This site asks a binder to cover exposed hydrophobic side chains while also accommodating the charges and polar backbone groups around them. The target is a carboxypeptidase regulatory-like domain-containing protein from Flavobacterium, possibly just one domain of it, and the binder is a nanobody. Every structure and outcome here is predicted by computation, not measured.

Target sequence: MKRLTGIIITALFISCDCYRVVTGITIAKETKAPIKDVLVYNKKDKEYTNVYTDSLGDFKLADINGGILRCPPMNIVIEAEGYVIKEDTIPAGSNKIIELEKIKTN

Starting nanobody: EVQLLESGGGEVQPGGSLRLSCAASGFTVSENDMSWYRQAPGKQREWVSTITSGGGTYYAESVKGRFTISRDNAKNTLYLQMSSLRAEDTAVYYCATILEDRDGDYSNHQIYWGQGTLVTVKP

Predicted structure:
């Protein structure tokens, strides 16, 4: 008589909501000049998590997100007229330089 | 530790010239992109010019052909030669650089500003 002993492992995943802030500076790759009025948004929430860069190219995005052990990085999309659309990932609490390439017809 | 000190501002007549200097310490000018910005009274600070670490020079359209950015690597100093000055060039001029600020696993960059030097072009 063989007993099949099953071990049910219940994995408890602890997630907590965190206030996630990412910041950065948008600059032109060639000139290193800041780019004003660049649209920056959370890829997963364009409608509610978006901002435009200021005259120094600065942006700040914030949301509430669930995470395991820490706030996950934010996946962002960066759009500016005359520049190639860029996707990037910024760790929570960090600042990143975002270099945009001009569309070659400019 | 990082310091940027602008000098050379003053009063000039339209069509005049000035040379601005920015003495840097705490980092190497030739290894970094260096920029000039300006802020006129009541306006937002705006980009004027950049010299890249590779030596490429770039200018805002409003100053092209009138301003020349340069550096002296031995003196660790950035310059802006301004000529054909106009009333609209009146502003406080700032030198600036972006440096990486290490914080564990995070890639952080921070813009550093000097205190500024006032340029006044009389109407």
């Amino acid at each position: 008589m063989k007993r099949l002993t099953g071990i049910i492992i219940t994995a408890l995943f602890i997630s907590c909501d965190c206030y996630r802030v990412v910041t950065g500076i948008t600059i032109a790759k060639e000139t290193k000049a800041p780019i004003k009025d660049v649209l920056v948004y959370n890829k997963k929430d364009k409608e509610y998590t978006n901002v435009y860069t200021d005259s120094l190219g600065d942006f700040k995005l914030a949301d509430i997100n669930g995470g395991i052990l820490r706030c996950p990085p934010m996946n962002i999309v960066i759009e500016a007229e005359g520049y190639v659309i860029k996707e990037d990932t910024i760790p929570a609490g960090s600042n990143k330089i975002i270099e945009l390439e001009k569309i070659k017809t400019n | 530790e990082v310091q940027l000190l602008e000098s050379g501002g003053g009063e000039v007549q339209p069509g005049g010239s000035l040379r601005l200097s920015c003495a840097a310490s705490g980092f190497t000018v030739s290894e970094n992109d260096m920029s000039w910005y300006r802020q006129a009274p009541g306006k937002q600070r705006e980009w004027v010019s950049t010299i890249t670490s590779g030596g490429g020079t770039y200018y805002a359209e409003s100053v092209k052909g009138r301003f020349t950015i340069s550096r002296d690597n031995a003196k660790n100093t950035l310059y802006l030669q301004m000529s054909s000055l106009r009333a609209e060039d009146t502003a406080v001029y700032y030198c600036a650089t972006i440096l990486e600020d290490r914080d564990g696993d995070y890639s952080n960059h921070q813009i550093y500003w000097g205190q500024g030097t006032l340029v006044t072009v009389k109407p």

Numbering is sequential along each chain, not an antibody scheme. At the start, binder framework residues Y37, Q44, R45, W47 and W113 cover target A33, P34, S55 and L56. CDR1 and CDR2 meet the target loop from E30 to K32, while CDR3 reaches target P91 and the strand carrying N95 and I97.

## Trial 1: S107I

Binder S107, in CDR3, only grazes target N95. With isoleucine there, the design scores below the start. I107 merely brushes target S94 and N95, so it may add hydrophobic surface without burying it.

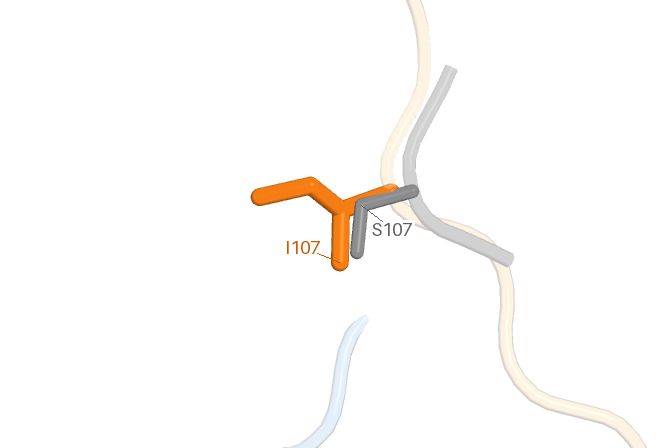
S107I, with the old side chain in gray and the new in orange; target residues, blue in close-ups, are too distant to be drawn here. Throughout, dashed lines are the polar contacts of just the one model drawn; some don't hold up in repeat predictions, and the text doesn't count them.

## Trial 2: H109A

Binder H109, also in CDR3, rests against target I97. Alanine is predicted to strengthen binding, and this becomes the best design so far.

A109 keeps the I97 contact and adds backbone hydrogen bonding with target N95. Elsewhere, binder I98 reaches target I25, binder E100 meets target I97, and binder Y106 hydrogen-bonds to target R70. Removing the ring probably lets CDR3 settle close enough to pair with the target strand.

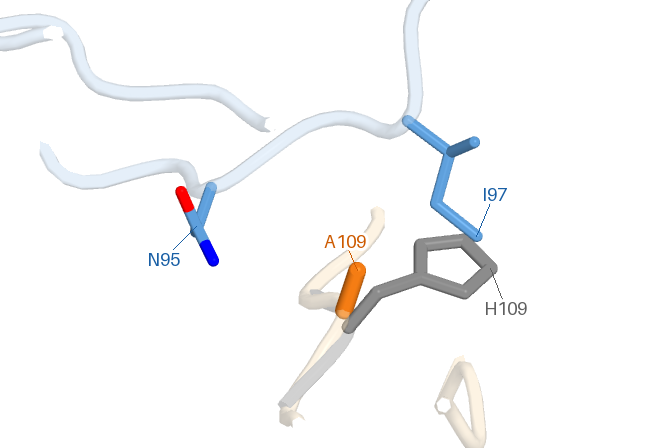
H109A beside target N95 and I97.

## Trial 3: A109F

Phenylalanine replaces the alanine that pairs with target N95 and touches I97. The predicted effect is strongly negative. F109 contacts both residues, but the backbone-to-backbone bond is gone, as is the bond from binder R45 to target S55. The bulky ring likely props the chains apart.

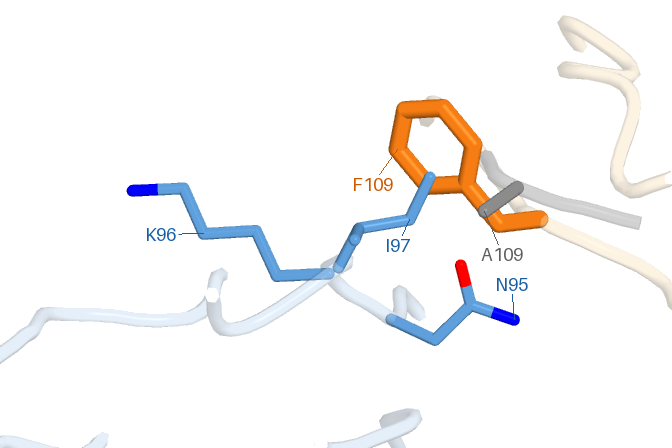
A109F with target N95, K96 and I97.

## Trial 4: Y106S/A109N

In CDR3, Y106 bonds to target R70 and lies against P91, while A109 pairs with target N95. This variant scores far below the best design so far. S106 has no lasting contact, and N109 touches target I97 without the backbone pairing. Either loss could be responsible, since the substitutions come together.

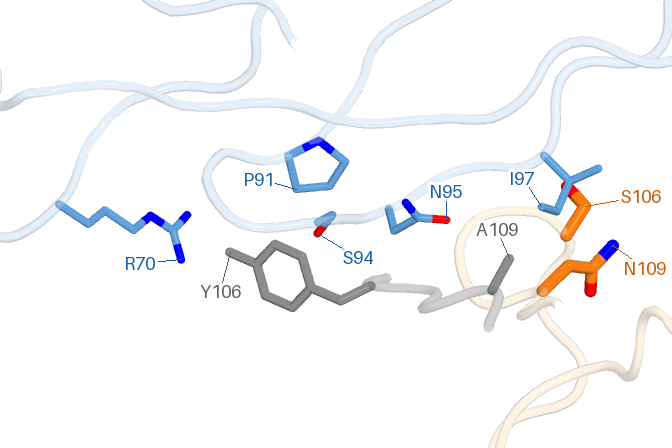
Y106S/A109N with target R70, P91, S94, N95 and I97.

## Trial 5: S107T

Binder S107 now skims target S94, N95 and K96. Threonine leaves the score essentially unchanged and is not kept. Its contacts with S94 and N95 are faint, suggesting that the added methyl finds little to cover. Binder Y106 loses its bond to target R70 at no evident cost.

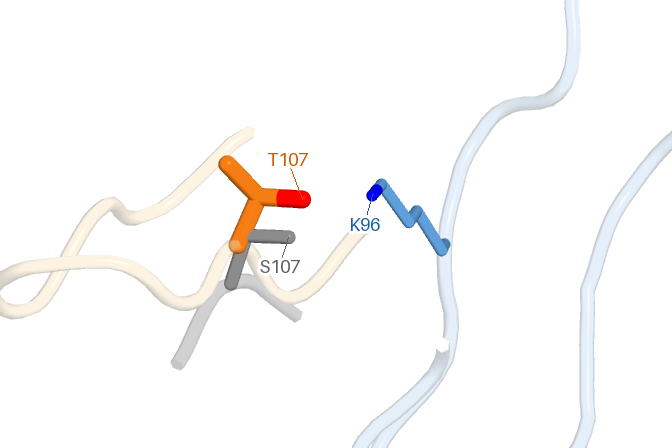
S107T near target K96.

## Trial 6: T50Q/N108S

T50, in CDR2, sits against target K32, and N108, in CDR3, lightly brushes target S94 and N95. The pair is predicted to weaken binding greatly. The variant cannot be placed reliably on the target, so there are no contacts to explain the result or to divide the blame.

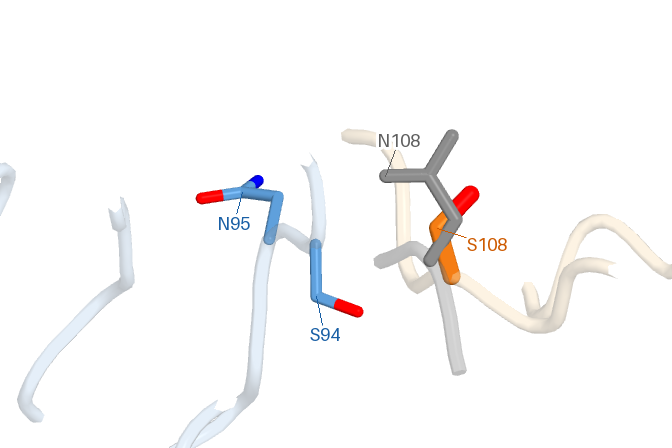
N108S laid onto the earlier design's pose, near target S94 and N95.

## Trial 7: R102K/A109H

CDR3 residue R102 has no regular partner on the target, whereas A109 engages target N95 and I97. The variant is inferior by the score. K102 also makes no lasting contact, while H109 touches only I97, and the contacts gained in trial 2 disappear. That makes the returning histidine the likelier cause.

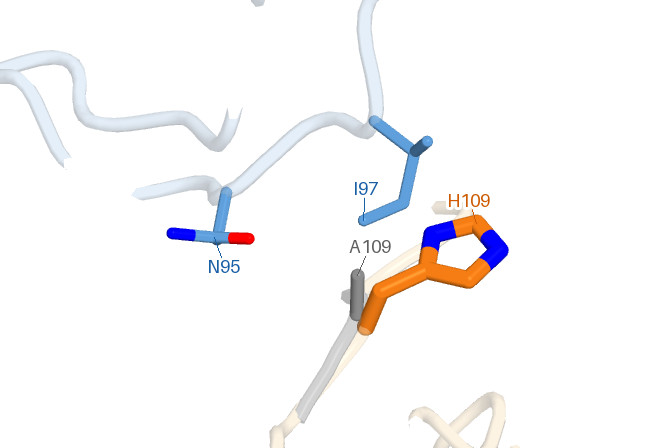
A109H beside target N95 and I97.

## Trial 8: D33E

Binder D33, in CDR1, forms a salt bridge with target K32. Glutamate keeps the charge, yet scores far below the best design so far. E33 still touches K32 but no longer bridges to it, and binder Y37 loses target P34, although binder Q44 gains a hydrogen bond to target S55. The extra methylene may misplace the carboxylate and disturb nearby packing.

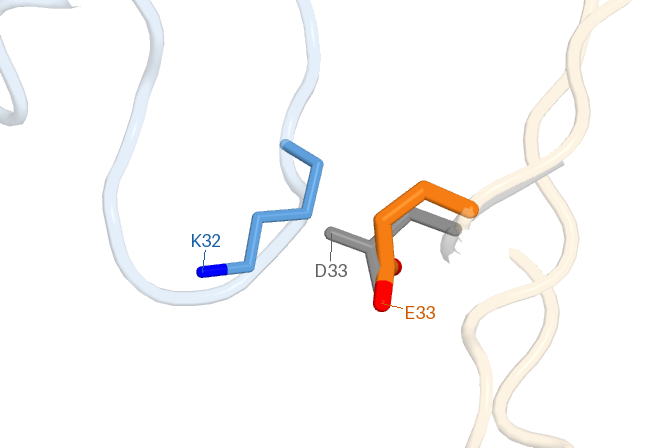
D33E beside target K32.

## Trial 9: D33R

Arginine now replaces the same aspartate, the partner of target K32. The predicted effect is sharply negative. No dependable binding geometry emerges, but a long, positive side chain facing a lysine is plausibly a poor match in both size and charge.

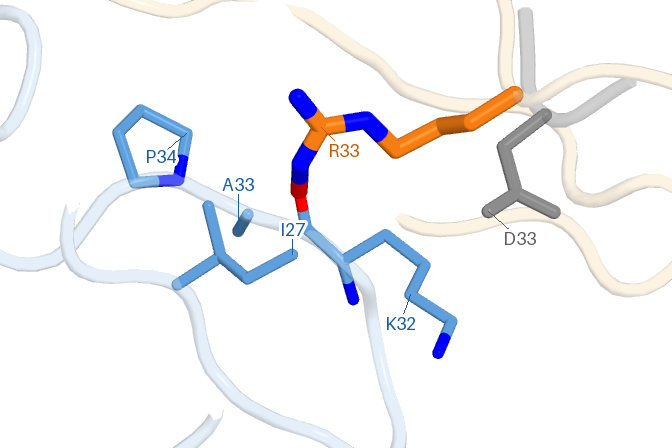
D33R with target I27, K32, A33 and P34.

## Trial 10: S107I/I111V

Binder S107 makes only glancing contact with target S94, N95 and K96, and I111, later in CDR3, has no consistent contact. The pair is superior by the score, so both substitutions join H109A in the best design so far.

I107 nestles against target P91 and K96, with backbone hydrogen bonds to S94 and N95, while V111 just grazes target I25. Binder E100 bonds to the backbone of target I97, and binder D105 forms a salt bridge with target R70. Binder Y106 leaves R70 and P91 for target G93.

Isoleucine suits a proline ring and the aliphatic stem of a lysine, yet S107I alone lost in trial 1. It may need A109 to bring the loop within reach, or it may need V111. No variant separates these possibilities.

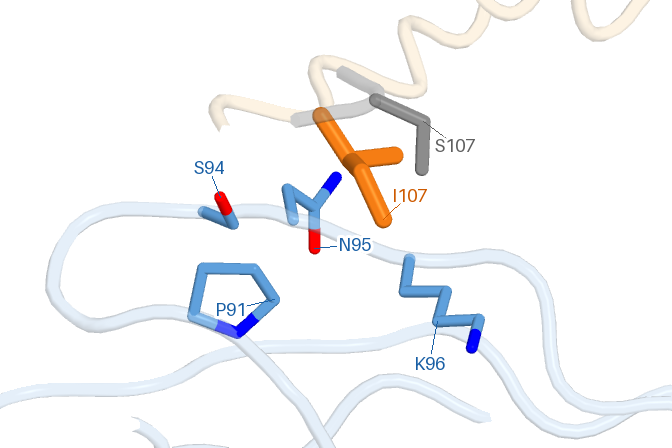
S107I with target P91, S94, N95 and K96.

## Trial 11: A109E

Binder A109 now lies against target N95, K96 and I97 while keeping its backbone pairing. Glutamate is predicted to weaken binding severely. The modelled complex is too uncertain to read contacts from. Probably a larger, charged group cannot fit this snug spot, even with a target lysine nearby.

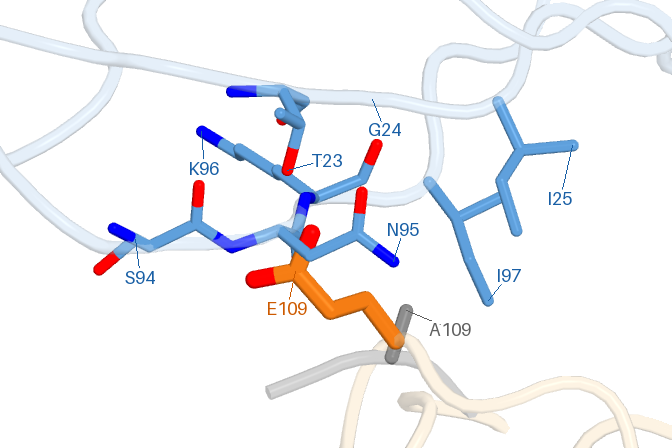
A109E laid onto the earlier design's pose, among target T23 to I25 and S94 to I97.

## Trial 12: D33E/A109H

These substitutions replace the binder's partners for target K32 and for the strand around target N95. Together they score far below the best design so far, and no trustworthy placement results. Each was unfavorable in an earlier comparison, so both may contribute.

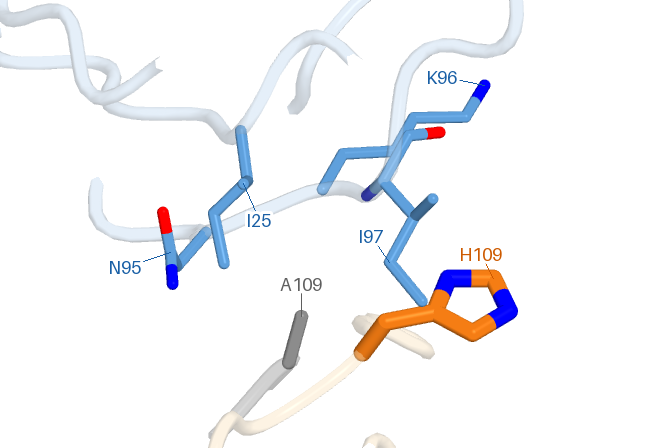
A109H laid onto the earlier design's pose, with target I25, N95, K96 and I97.

## Trial 13: I107Q/V111F

Binder I107 contacts target P91 and K96 and bonds to S94 and N95, while V111 hardly reaches target I25. The predicted effect is neutral, and the pair is not carried forward.

Q107 retains the backbone bonds and the K96 contact, and F111 lies against target I25 and L56. However, the salt bridges from binder D33 and D105 vanish, along with the E100 hydrogen bond. New hydrophobic packing may offset those losses. The backbone pairing at 107 evidently does not require isoleucine.

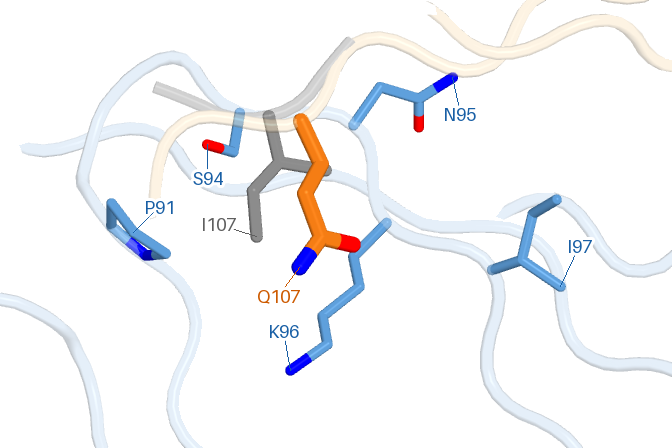
I107Q with target P91 and S94 to I97.

## Trial 14: D33W/E100Y

Binder D33 pairs with target K32, and E100, in CDR3, touches target I97 and bonds to its backbone. The doubly aromatic variant is far inferior by the score. Its position on the target is unresolved, so contacts offer no explanation, though added bulk or lost polar interactions could matter at either position.

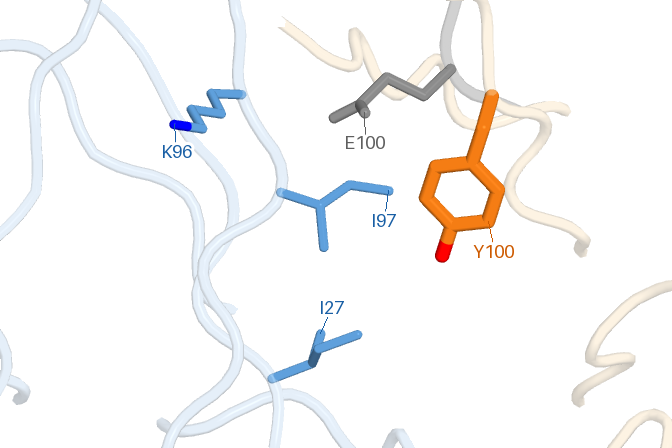
E100Y laid onto the earlier design's pose, near target I27, K96 and I97.

## Trial 15: I98V/E100L

In CDR3, I98 covers target I25 and I97, and E100 bonds to the I97 backbone. The predicted effect is heavily negative, and the complex cannot be modelled with confidence. Valine shortens a hydrophobic side chain and leucine cannot make a side-chain hydrogen bond, so either could be at fault.

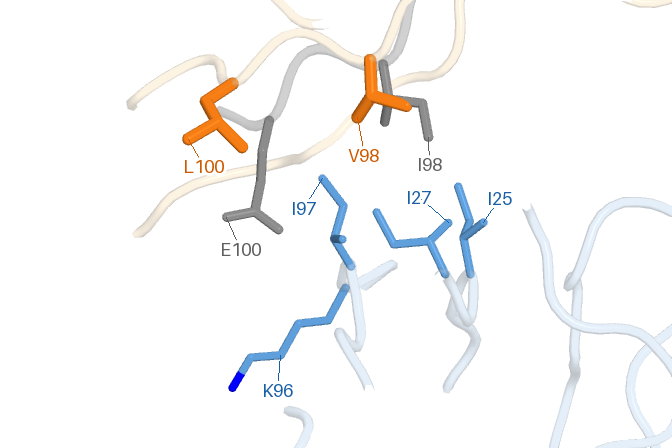
I98V/E100L laid onto the earlier design's pose, with target I25, I27, K96 and I97.

## Trial 16: I98Q/E100R

The same binder residues, which between them contact target I25 and I97, become glutamine and arginine. This variant scores below the best design so far.

Q98 keeps target I97 but loses I25. R100 forms a salt bridge with target E99, but also sits near the like charge of target K32. Binder Y106 shifts to target I97 and E99, and binder D33 and D105 lose their salt bridges. Repulsion and lost contacts seem to outweigh the gains, though neither substitution is isolated.

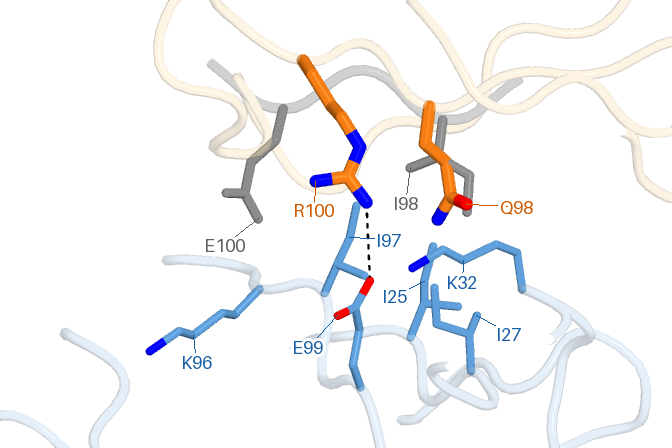
I98Q/E100R with target I25, I27, K32, K96, I97 and E99.

## Trial 17: Y106L

Binder Y106 rests on target G93 and S94 and hydrogen-bonds to the G93 backbone. Leucine scores about level with it, and tyrosine stays. L106 touches the same residues without the hydrogen bond, suggesting that packing is enough here.

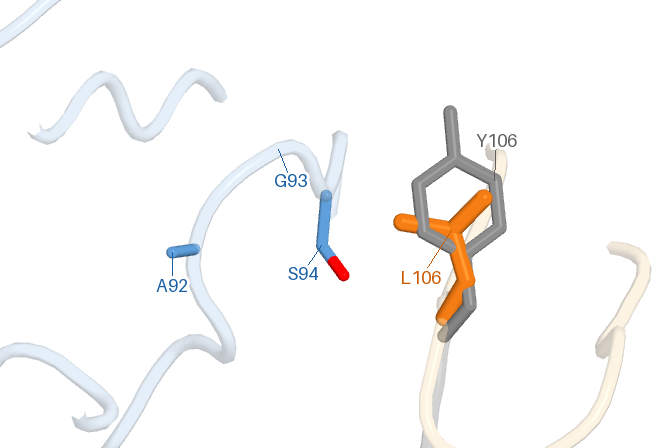
Y106L beside target A92, G93 and S94.

## What the predictions favor

The overall best is the design from trial 10, S107I/H109A/I111V. It scores far above the start, and its interface is predicted with confidence.

Final sequence: EVQLLESGGGEVQPGGSLRLSCAASGFTVSENDMSWYRQAPGKQREWVSTITSGGGTYYAESVKGRFTISRDNAKNTLYLQMSSLRAEDTAVYYCATILEDRDGDYINAQVYWGQGTLVTVKP

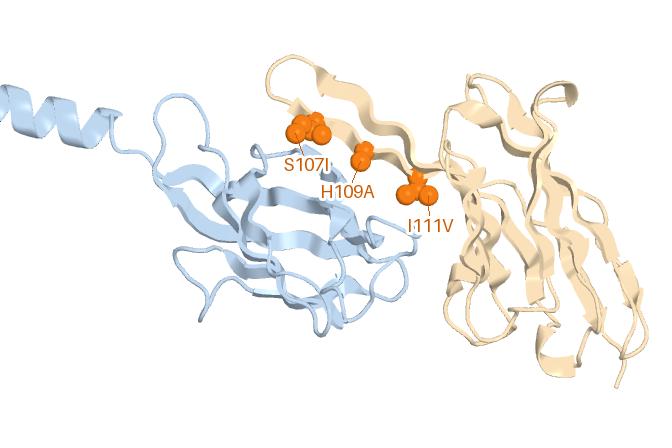
The whole final complex, with the target in pale blue, the binder in pale orange and side chains that differ from the start as orange spheres.

The predictions favor a CDR3 whose backbone lies close along target S94 to I97. Alanine at binder 109 appears to allow this, and every variant with a larger residue there fares worse. With A109 and V111 present, isoleucine at 107 covers target P91 and K96, although Q107 with F111 does about as well. Position 106 accepts tyrosine or leucine.

Around that strand, the favored design keeps hydrophobic I98 over target I25 and I97, and acidic E100 bonded to the I97 backbone, though neither position is tested alone. Binder D105 pairs with target R70, and short, acidic D33 faces target K32. Binder aromatics Y37, W47 and W113 cover target A33, P34 and L56, but are never varied, so their importance is inferred from contacts only.

The predictions argue against bulk or charge at binder 109 and against lengthening or reversing the charge of D33. More tentatively, they disfavor trimming I98 or making it polar, and placing a positive side chain near target K32.